# An antibody Fv against RuvC

A tyrosine on a helix near the C-terminus stood out in this site on the crossover junction endodeoxyribonuclease RuvC from Caldisericota, an enzyme that cleaves Holliday junctions. Around it lay nonpolar side chains, charged residues and exposed backbone.

Target sequence: MDRKIDKFTVLGVDPGVATTGFAIVEKEKDQINLIKYGVIKTNKNAELGERLGVLYKNLSEIFSNYNIDFVAVEKIFFNTNLKTVVSVSEARGVVLLSSFIHNKKVFEYTPLEAKKTVVGFGRASKSEIQDTLKAILNLNEPPKPDDAADAIALALCHIYSYNFYLKAQDD

Starting antibody Fv: VH: QVQLQESGPGLVKPSETLSLTCTVSGGSLDDSILSWIRQPPGKGLEWIGYIIVDVIALYNPSLRSRVTISVDTSKNQFSLKLSSVTAADTAVYYCARAPQEPFQPKVNFDIWGQGTMVTVSS VL: DIQMTQSPSSLSASVGDRVTITCQASQDIGSGLNWYQQKPGKAPKLLIYDASSLQTGVPSRFSGSGSGTDFTFTISSLQPEDIATYYCQQFTGYLVTFGLGTKVDIK

Co-folded model of the target and the binder:
Amino acid sequence: MDRKIDKFTVLGVDPGVATTGFAIVEKEKDQINLIKYGVIKTNKNAELGERLGVLYKNLSEIFSNYNIDFVAVEKIFFNTNLKTVVSVSEARGVVLLSSFIHNKKVFEYTPLEAKKTVVGFGRASKSEIQDTLKAILNLNEPPKPDDAADAIALALCHIYSYNFYLKAQDD
Amino acid sequence: QVQLQESGPGLVKPSETLSLTCTVSGGSLDDSILSWIRQPPGKGLEWIGYIIVDVIALYNPSLRSRVTISVDTSKNQFSLKLSSVTAADTAVYYCARAPQEPFQPKVNFDIWGQGTMVTVSS
Amino acid sequence: DIQMTQSPSSLSASVGDRVTITCQASQDIGSGLNWYQQKPGKAPKLLIYDASSLQTGVPSRFSGSGSGTDFTFTISSLQPEDIATYYCQQFTGYLVTFGLGTKVDIK
């Protein structure tokens, strides 16, 4: 059966007002290509609206310059610090809005799901995640910084989960 | 019941490419993690790599530059190519599979082929 | 890269003896460790998966324990048919590493 998705590109996003990690990962059959990754930083001295505007502009440029099929974003947990939850929620809102405006489907994954997919267990350290990403993507160095590496992990989680999700729907 | 069978030449000359095929019967390639493992005579097991069809292919870092694993879904087969072989590549070659699970690839090889001996010699 | 140190490299024991084999990982691998039996001239056979889960059809005299870095495989009462080489195998991070094996013989 040849209706499966042979090629697609995922934008993984680890949202935050100060720093948002992103990764553009292409899957073509059994090959995974890391197209680009990095962080979007905002000026800590700027007003919140200006900072969110910088995030929006950068995401819009990504959608304009790359053929993104899916967005994979970290799911929020309420058992973290309240200031952290608020900041992540604000940045995540911009990710969702920009994805909607550009007609991109958004999928959400917990940090536990992303860690299990990449490393095989949920208590993995950040260095274990980064070393594994180096191996999976055949990189010269483990990907840095942590926020960008986490975005790569989210993209890989989607790649693994989406193919399994399609198989489960055929039941 | 799923069964695996290795096939290919038993003798390969140094510097050439070792080429093996694993035929899967009684099951689908799509529900499995499909792997090649080798064992030099009198020595332990060495993982070569695996493929999850239409998801990812991964290789042992020590062999990555010389290894390709590929799938032919029309024949229900997956294959190994190992380039630039030397005498150190003489081994029994096994194909094996692990069941695919959501969110976590658990690589527990529950089905193995019987193995095929490949000798690298002039 | 995750390295697996398996001990001992060989052992001999009498029928009915308790046999213990250990495997140590160079870093935390959670419960991501399997045990295989390989009889002479045969392919390996999965006995224990996820550190402690018994594969279907495997006799209950085989067991596994441990998590993190230290893992133990036990044969509670060695039988003549248990003559084999035993391998641990980790799979954390998609990559697979086997231990060097433990050859078990009967005295």

Every structure here, like every gain, loss or lack of change, was computed rather than measured. Binder residues are marked HC (heavy chain) or LC (light chain) and numbered sequentially along each chain; unmarked residues belong to the target. Each design was made from the template, the best design up to that point.

## The LC loops and their surroundings

Design 1 made the replacement LC T92->P in CDR3, where the threonine had rested against V119 and F121. The result was expected to be a much stronger binder and became the template. Proline kept only the F121 contact. Elsewhere, HC I56 reached I136 and HC F103 reached C157, while HC D30 and HC V55 lost contacts with K167 and N163, respectively. Proline restricts the backbone, so it may have steadied the loop in a useful shape.

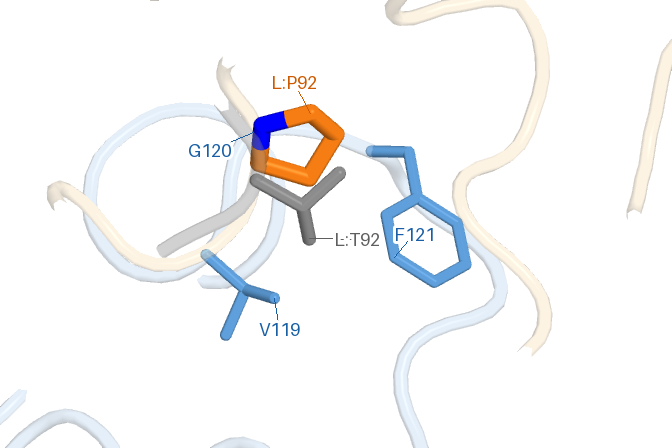
LC T92->P beside V119, G120 and F121, with the old side chain gray, the new one orange and target residues blue. Only one of the repeated predictions is pictured each time, with dashes for its possible hydrogen bonds; the description keeps to bonds found in a majority of the models.

Design 2 combined HC D31->W, LC Q27->R and LC Y94->I. The aspartate had formed a salt bridge with K167, the glutamine had hydrogen-bonded to E128, and the tyrosine had touched T132. Predicted binding was about the same, and the template stayed. Tryptophan lay against N163, F164 and K167, arginine only grazed E128, and isoleucine met T132 and A135. Added packing may have offset the lost polar bonds.

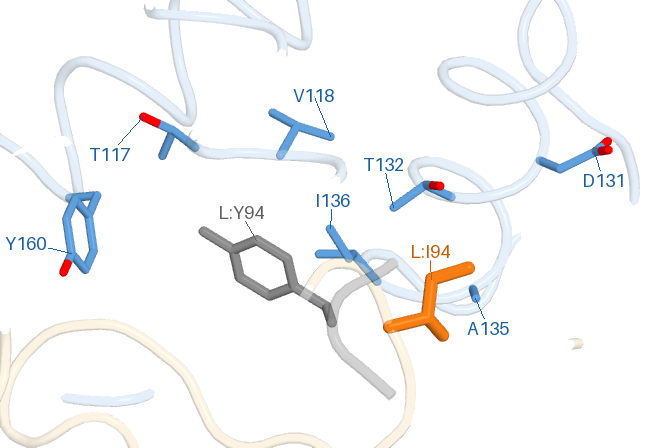
LC Y94->I near T132, A135 and I136.

## HC CDR3 and the target helices

Design 3 brought together HC Q100->F, HC P105->F, LC G30->S and LC G32->N. The glutamine had touched F164 and the proline Y160, while the glycines had made little or no contact. It was expected to be a stronger binder, and all four replacements were carried forward. HC F100 packed against Y160, HC F105 against T117 and LC S30 against F121, and LC N32 hydrogen-bonded to the G120 backbone. Together these probably outweighed the losses, which included the HC D31 salt bridge.

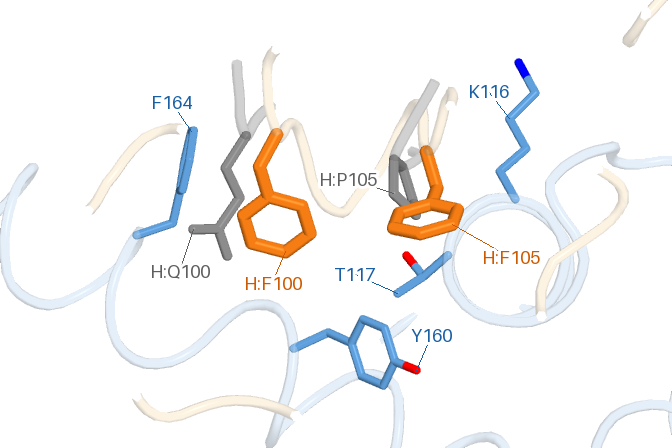
HC P105->F and HC Q100->F with K116, T117, Y160 and F164.

Design 4 tried HC F100->S, HC F103->L, HC F105->S and LC D28->Y. HC F103 had sat among Y109, E113, C157 and S161, the other phenylalanines on Y160 and T117, and the aspartate at the fringe of F121 and E128. A much weaker binder was expected. The complex could not be modelled reliably, perhaps because so much aromatic packing was removed.

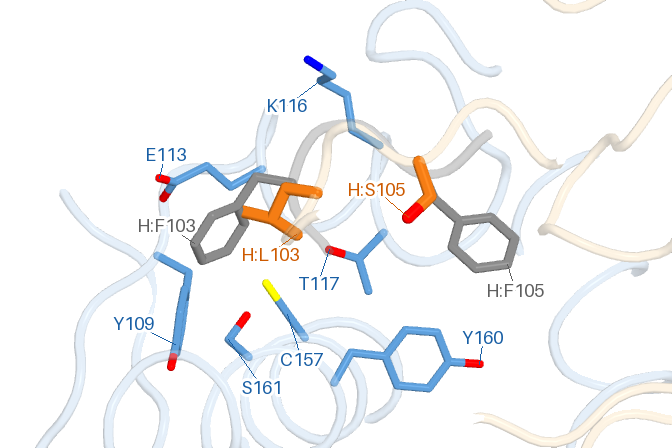
HC F103->L and HC F105->S near Y109, E113, T117 and C157.

In design 5, HC A57->N changed a residue whose backbone bonded to that of target D30, while HC F100->H and HC F105->N changed the rings on Y160 and T117. It too was expected to be a much weaker binder, with no dependable placement on the target. More polar side chains may have suited these packing positions poorly.

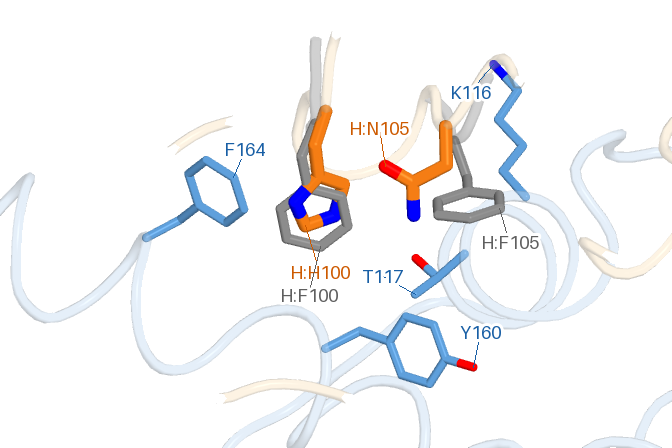
HC F105->N and HC F100->H beside T117 and Y160.

Design 6 carried HC I52->K, HC P102->Y, HC F103->Q and LC D28->W. The proline had touched Y160, S161 and F164 and made a backbone hydrogen bond with T117. The phenylalanine had occupied the patch around C157, and the other two were peripheral. The expectation was a much weaker binder. No clear binding mode emerged, plausibly because the tip of HC CDR3 no longer fitted.

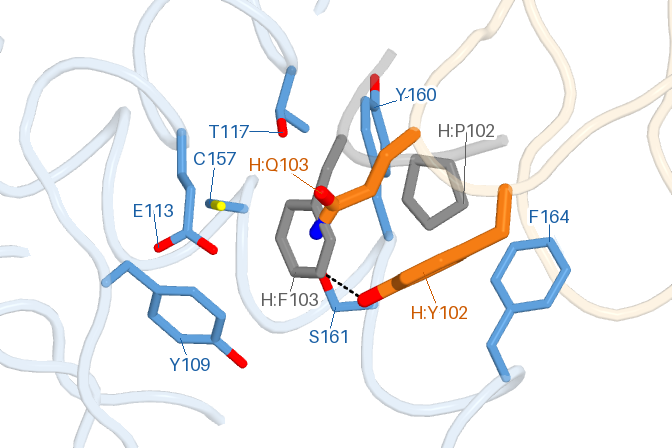
HC F103->Q and HC P102->Y among Y109, C157, Y160 and F164.

## HC CDR1 and the CDR3 loops

Design 7 made only HC I33->V, at a CDR1 position without lasting target contact. It was expected to be a much weaker binder and could not be placed with confidence. Contacts did not explain this; the isoleucine may have supported the binding loops from within.

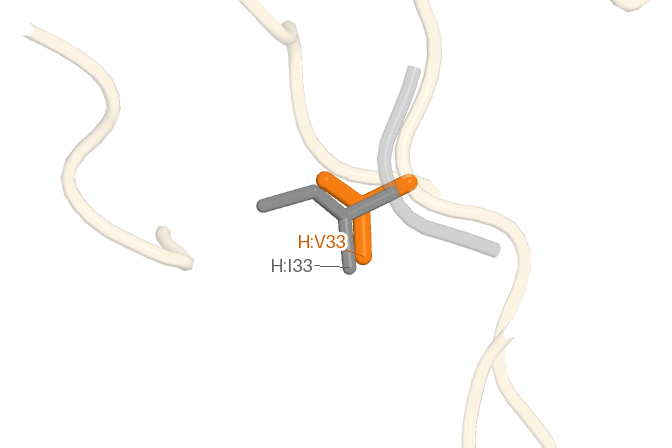
HC I33->V, with no target residue close enough to be drawn.

Design 8 joined HC F103->N, at the C157 patch, to LC D28->N, LC S30->A and LC G93->S. The aspartate had skimmed F121, the serine had leaned on it, and the glycine had bonded backbone to backbone with V119. Again a much weaker binder was expected, and its position was uncertain. Losing either the aromatic ring or glycine's backbone freedom could have contributed.

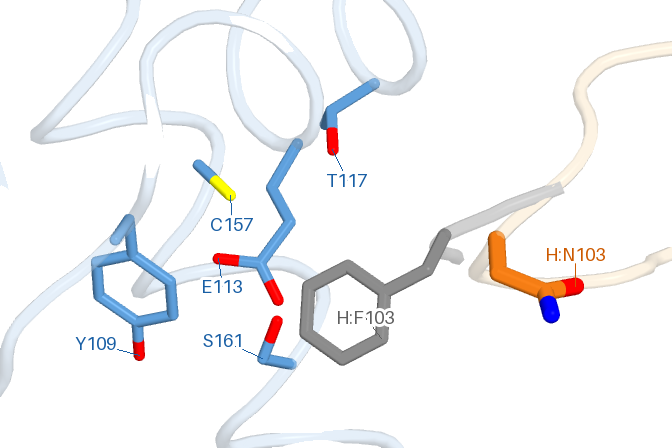
HC F103->N with Y109, E113, C157 and S161.

Design 9 combined HC I33->V, HC I56->T and HC F103->L. HC I56 had touched I32 and Y160, HC F103 the C157 patch, and HC I33 nothing steadily. This was expected to be a much weaker binder, without a trustworthy model of the complex. Since HC I33->V alone had a similar outcome, little could be inferred about the other replacements.

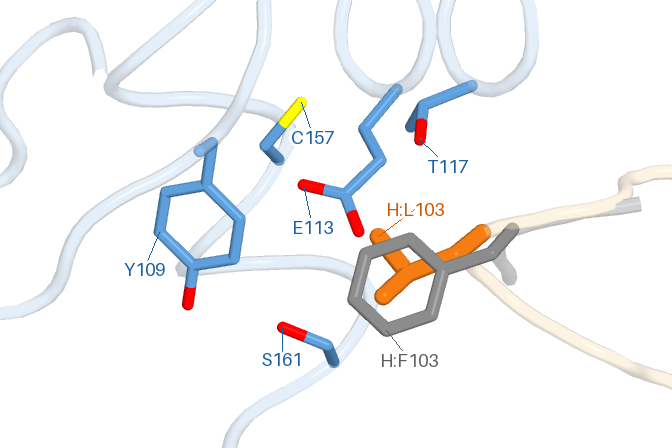
HC F103->L beside Y109, E113, C157 and S161.

Design 10 made LC Y94->F, removing just the hydroxyl from a ring that had packed against I136. The Fv was expected to be a much weaker binder and found no convincing placement. The template showed no hydrogen bond from that hydroxyl to the target, so contacts left the loss unexplained.

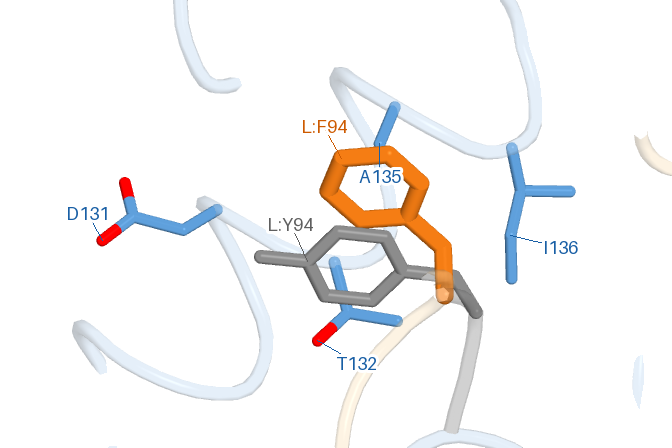
LC Y94->F near D131, T132, A135 and I136.

## HC CDR2 and CDR3 around Y160

Design 11 introduced HC A57->N, HC P102->F, HC F103->V and LC N32->L. The alanine and asparagine had bonded to the backbone at target D30 and G120, while the proline and phenylalanine had covered the helix from C157 to F164. It was expected to be a weaker binder. HC N57 kept the backbone bond, but LC L32 offered only packing on G120 and F121. HC F102 now met F164 and A168, and HC V103 only F164, suggesting that the loop tip had slid along the helix.

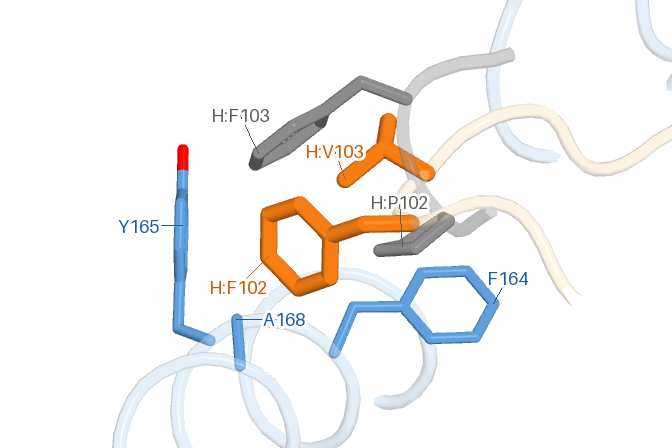
HC P102->F and HC F103->V near F164, Y165 and A168, with the old binder laid onto the new pose.

Design 12 made HC D30->E, HC I56->V, HC F100->L and LC N32->Q. The aspartate had brushed K167, the isoleucine had touched I32 and shared Y160 with the phenylalanine, and the asparagine had bonded to G120. A much weaker binder was expected, and no reliable complex emerged. Each replacement kept its broad chemical class, so length and shape probably mattered.

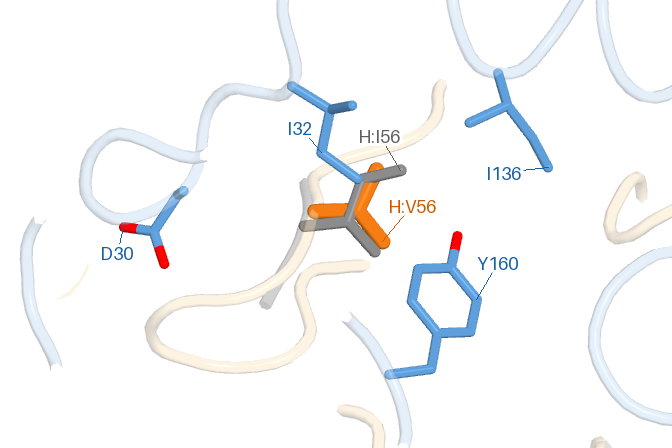
HC I56->V with target D30, I32, I136 and Y160.

Design 13 tried HC F100->Y and HC P102->G, both at residues touching Y160, with LC P92->L, where proline now only brushed V119 and F121. It was expected to be a much weaker binder, with no well-defined orientation. Removing both prolines may have loosened the CDR3 loops.

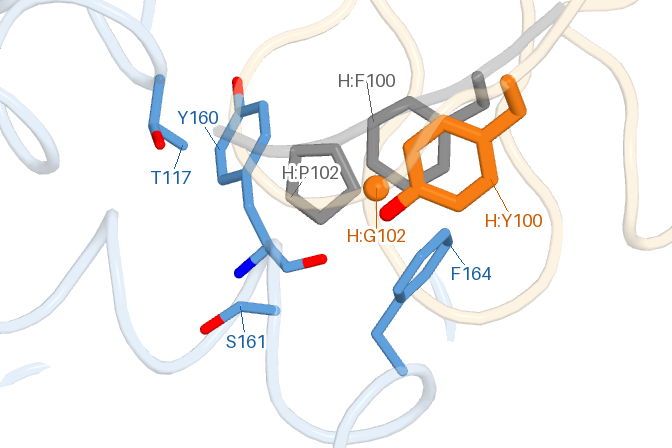
HC P102->G and HC F100->Y near Y160, S161 and F164, with the variant laid onto the earlier design's pose.

Design 14 isolated HC P102->Y, replacing the proline that lay against Y160, S161 and F164 and bonded to T117. This alone was expected to give a much weaker binder. Tyrosine met N163 and F164, and the Fv shifted, parting HC L58 from I136 and HC R64 from N138. The position apparently suited a compact, rigid residue, consistent with the other replacements tried there.

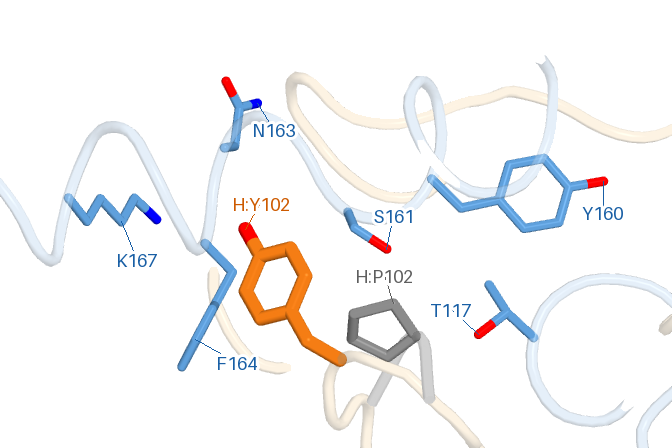
HC P102->Y among Y160, S161, N163 and F164.

Design 15 combined HC I56->T, at the contact with I32 and Y160, with HC A98->S and HC F109->L, at positions without steady target contact. It was expected to be a stronger binder and became the template. Threonine kept the same partners, and the other two stayed off the target. Salt bridges formed from HC D31 to K167 and HC D54 to K4, and HC I52 reached Y160, although the HC A57 backbone bond and the LC Y94 contact with I136 were lost. The loops may have settled differently, but no single replacement could be credited.

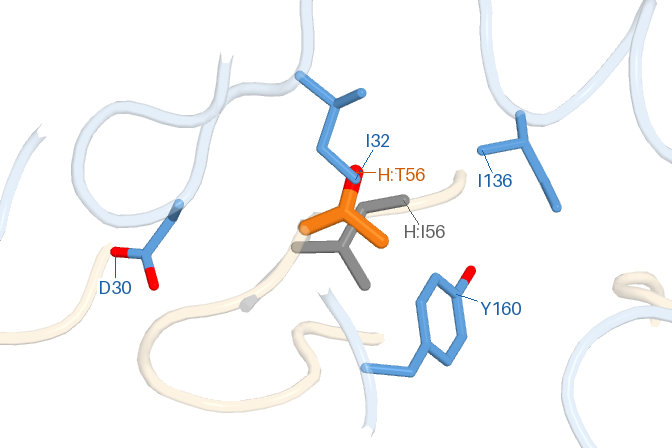
HC I56->T beside target D30, I32, I136 and Y160.

Design 16 carried HC I51->R, HC P102->T and LC N32->Y. The isoleucine had rested on target D30, the proline on the Y160 helix, and the asparagine had bonded to G120. It was expected to be a much weaker binder, and its placement remained unresolved. Added bulk or a looser loop tip could have been responsible.

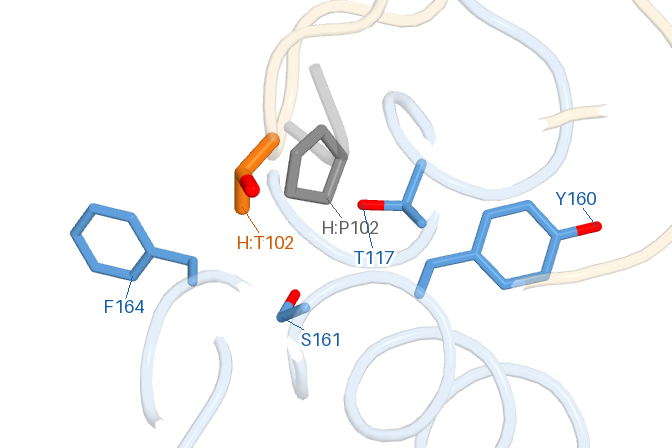
HC P102->T with T117, Y160, S161 and F164.

## The whole interface

Design 15 was the best overall and was expected to be a much stronger binder than the start, with moderate confidence in its modelled interface. It carried HC I56->T, HC A98->S, HC Q100->F, HC P105->F, HC F109->L, LC G30->S, LC G32->N and LC T92->P.

Final sequence: VH: QVQLQESGPGLVKPSETLSLTCTVSGGSLDDSILSWIRQPPGKGLEWIGYIIVDVTALYNPSLRSRVTISVDTSKNQFSLKLSSVTAADTAVYYCARSPFEPFQFKVNLDIWGQGTMVTVSS VL: DIQMTQSPSSLSASVGDRVTITCQASQDISSNLNWYQQKPGKAPKLLIYDASSLQTGVPSRFSGSGSGTDFTFTISSLQPEDIATYYCQQFPGYLVTFGLGTKVDIK

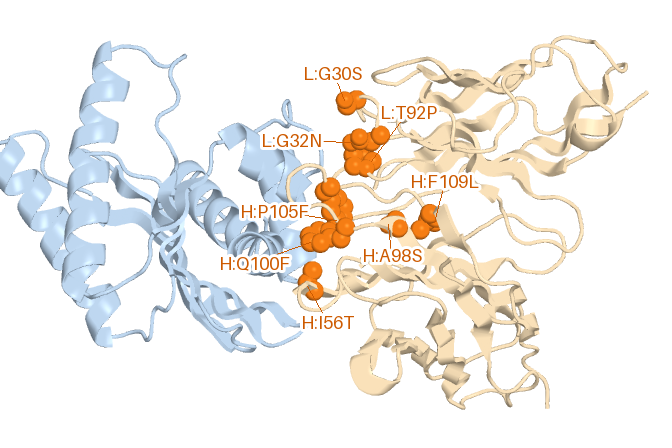
The final complex, with the target pale blue, the binder pale orange and side chains that differ from the start as orange spheres.

The predictions favored an aromatic HC CDR3 with a rigid tip: HC F100 and HC P102 against Y160, HC F103 among Y109, E113, C157 and S161, and HC F105 on T117 and G120. Along the V119 to F121 loop, they favored LC P92 and small LC S30 for packing, with LC N32 and LC G93 bonding to the backbone. HC CDR2 added packing on I32, I136 and Y160, while acidic HC D31 and HC D54 paired with target lysines.

Single replacements gave the clearest guidance, favoring proline at LC 92 and HC 102, isoleucine at HC 33, and tyrosine over phenylalanine at LC 94, although isoleucine there was tolerated in combination. The predictions argued against a bulky ring at HC 102 and, on evidence from combined replacements only, against smaller or polar substitutes for the phenylalanines at HC 100, 103 and 105.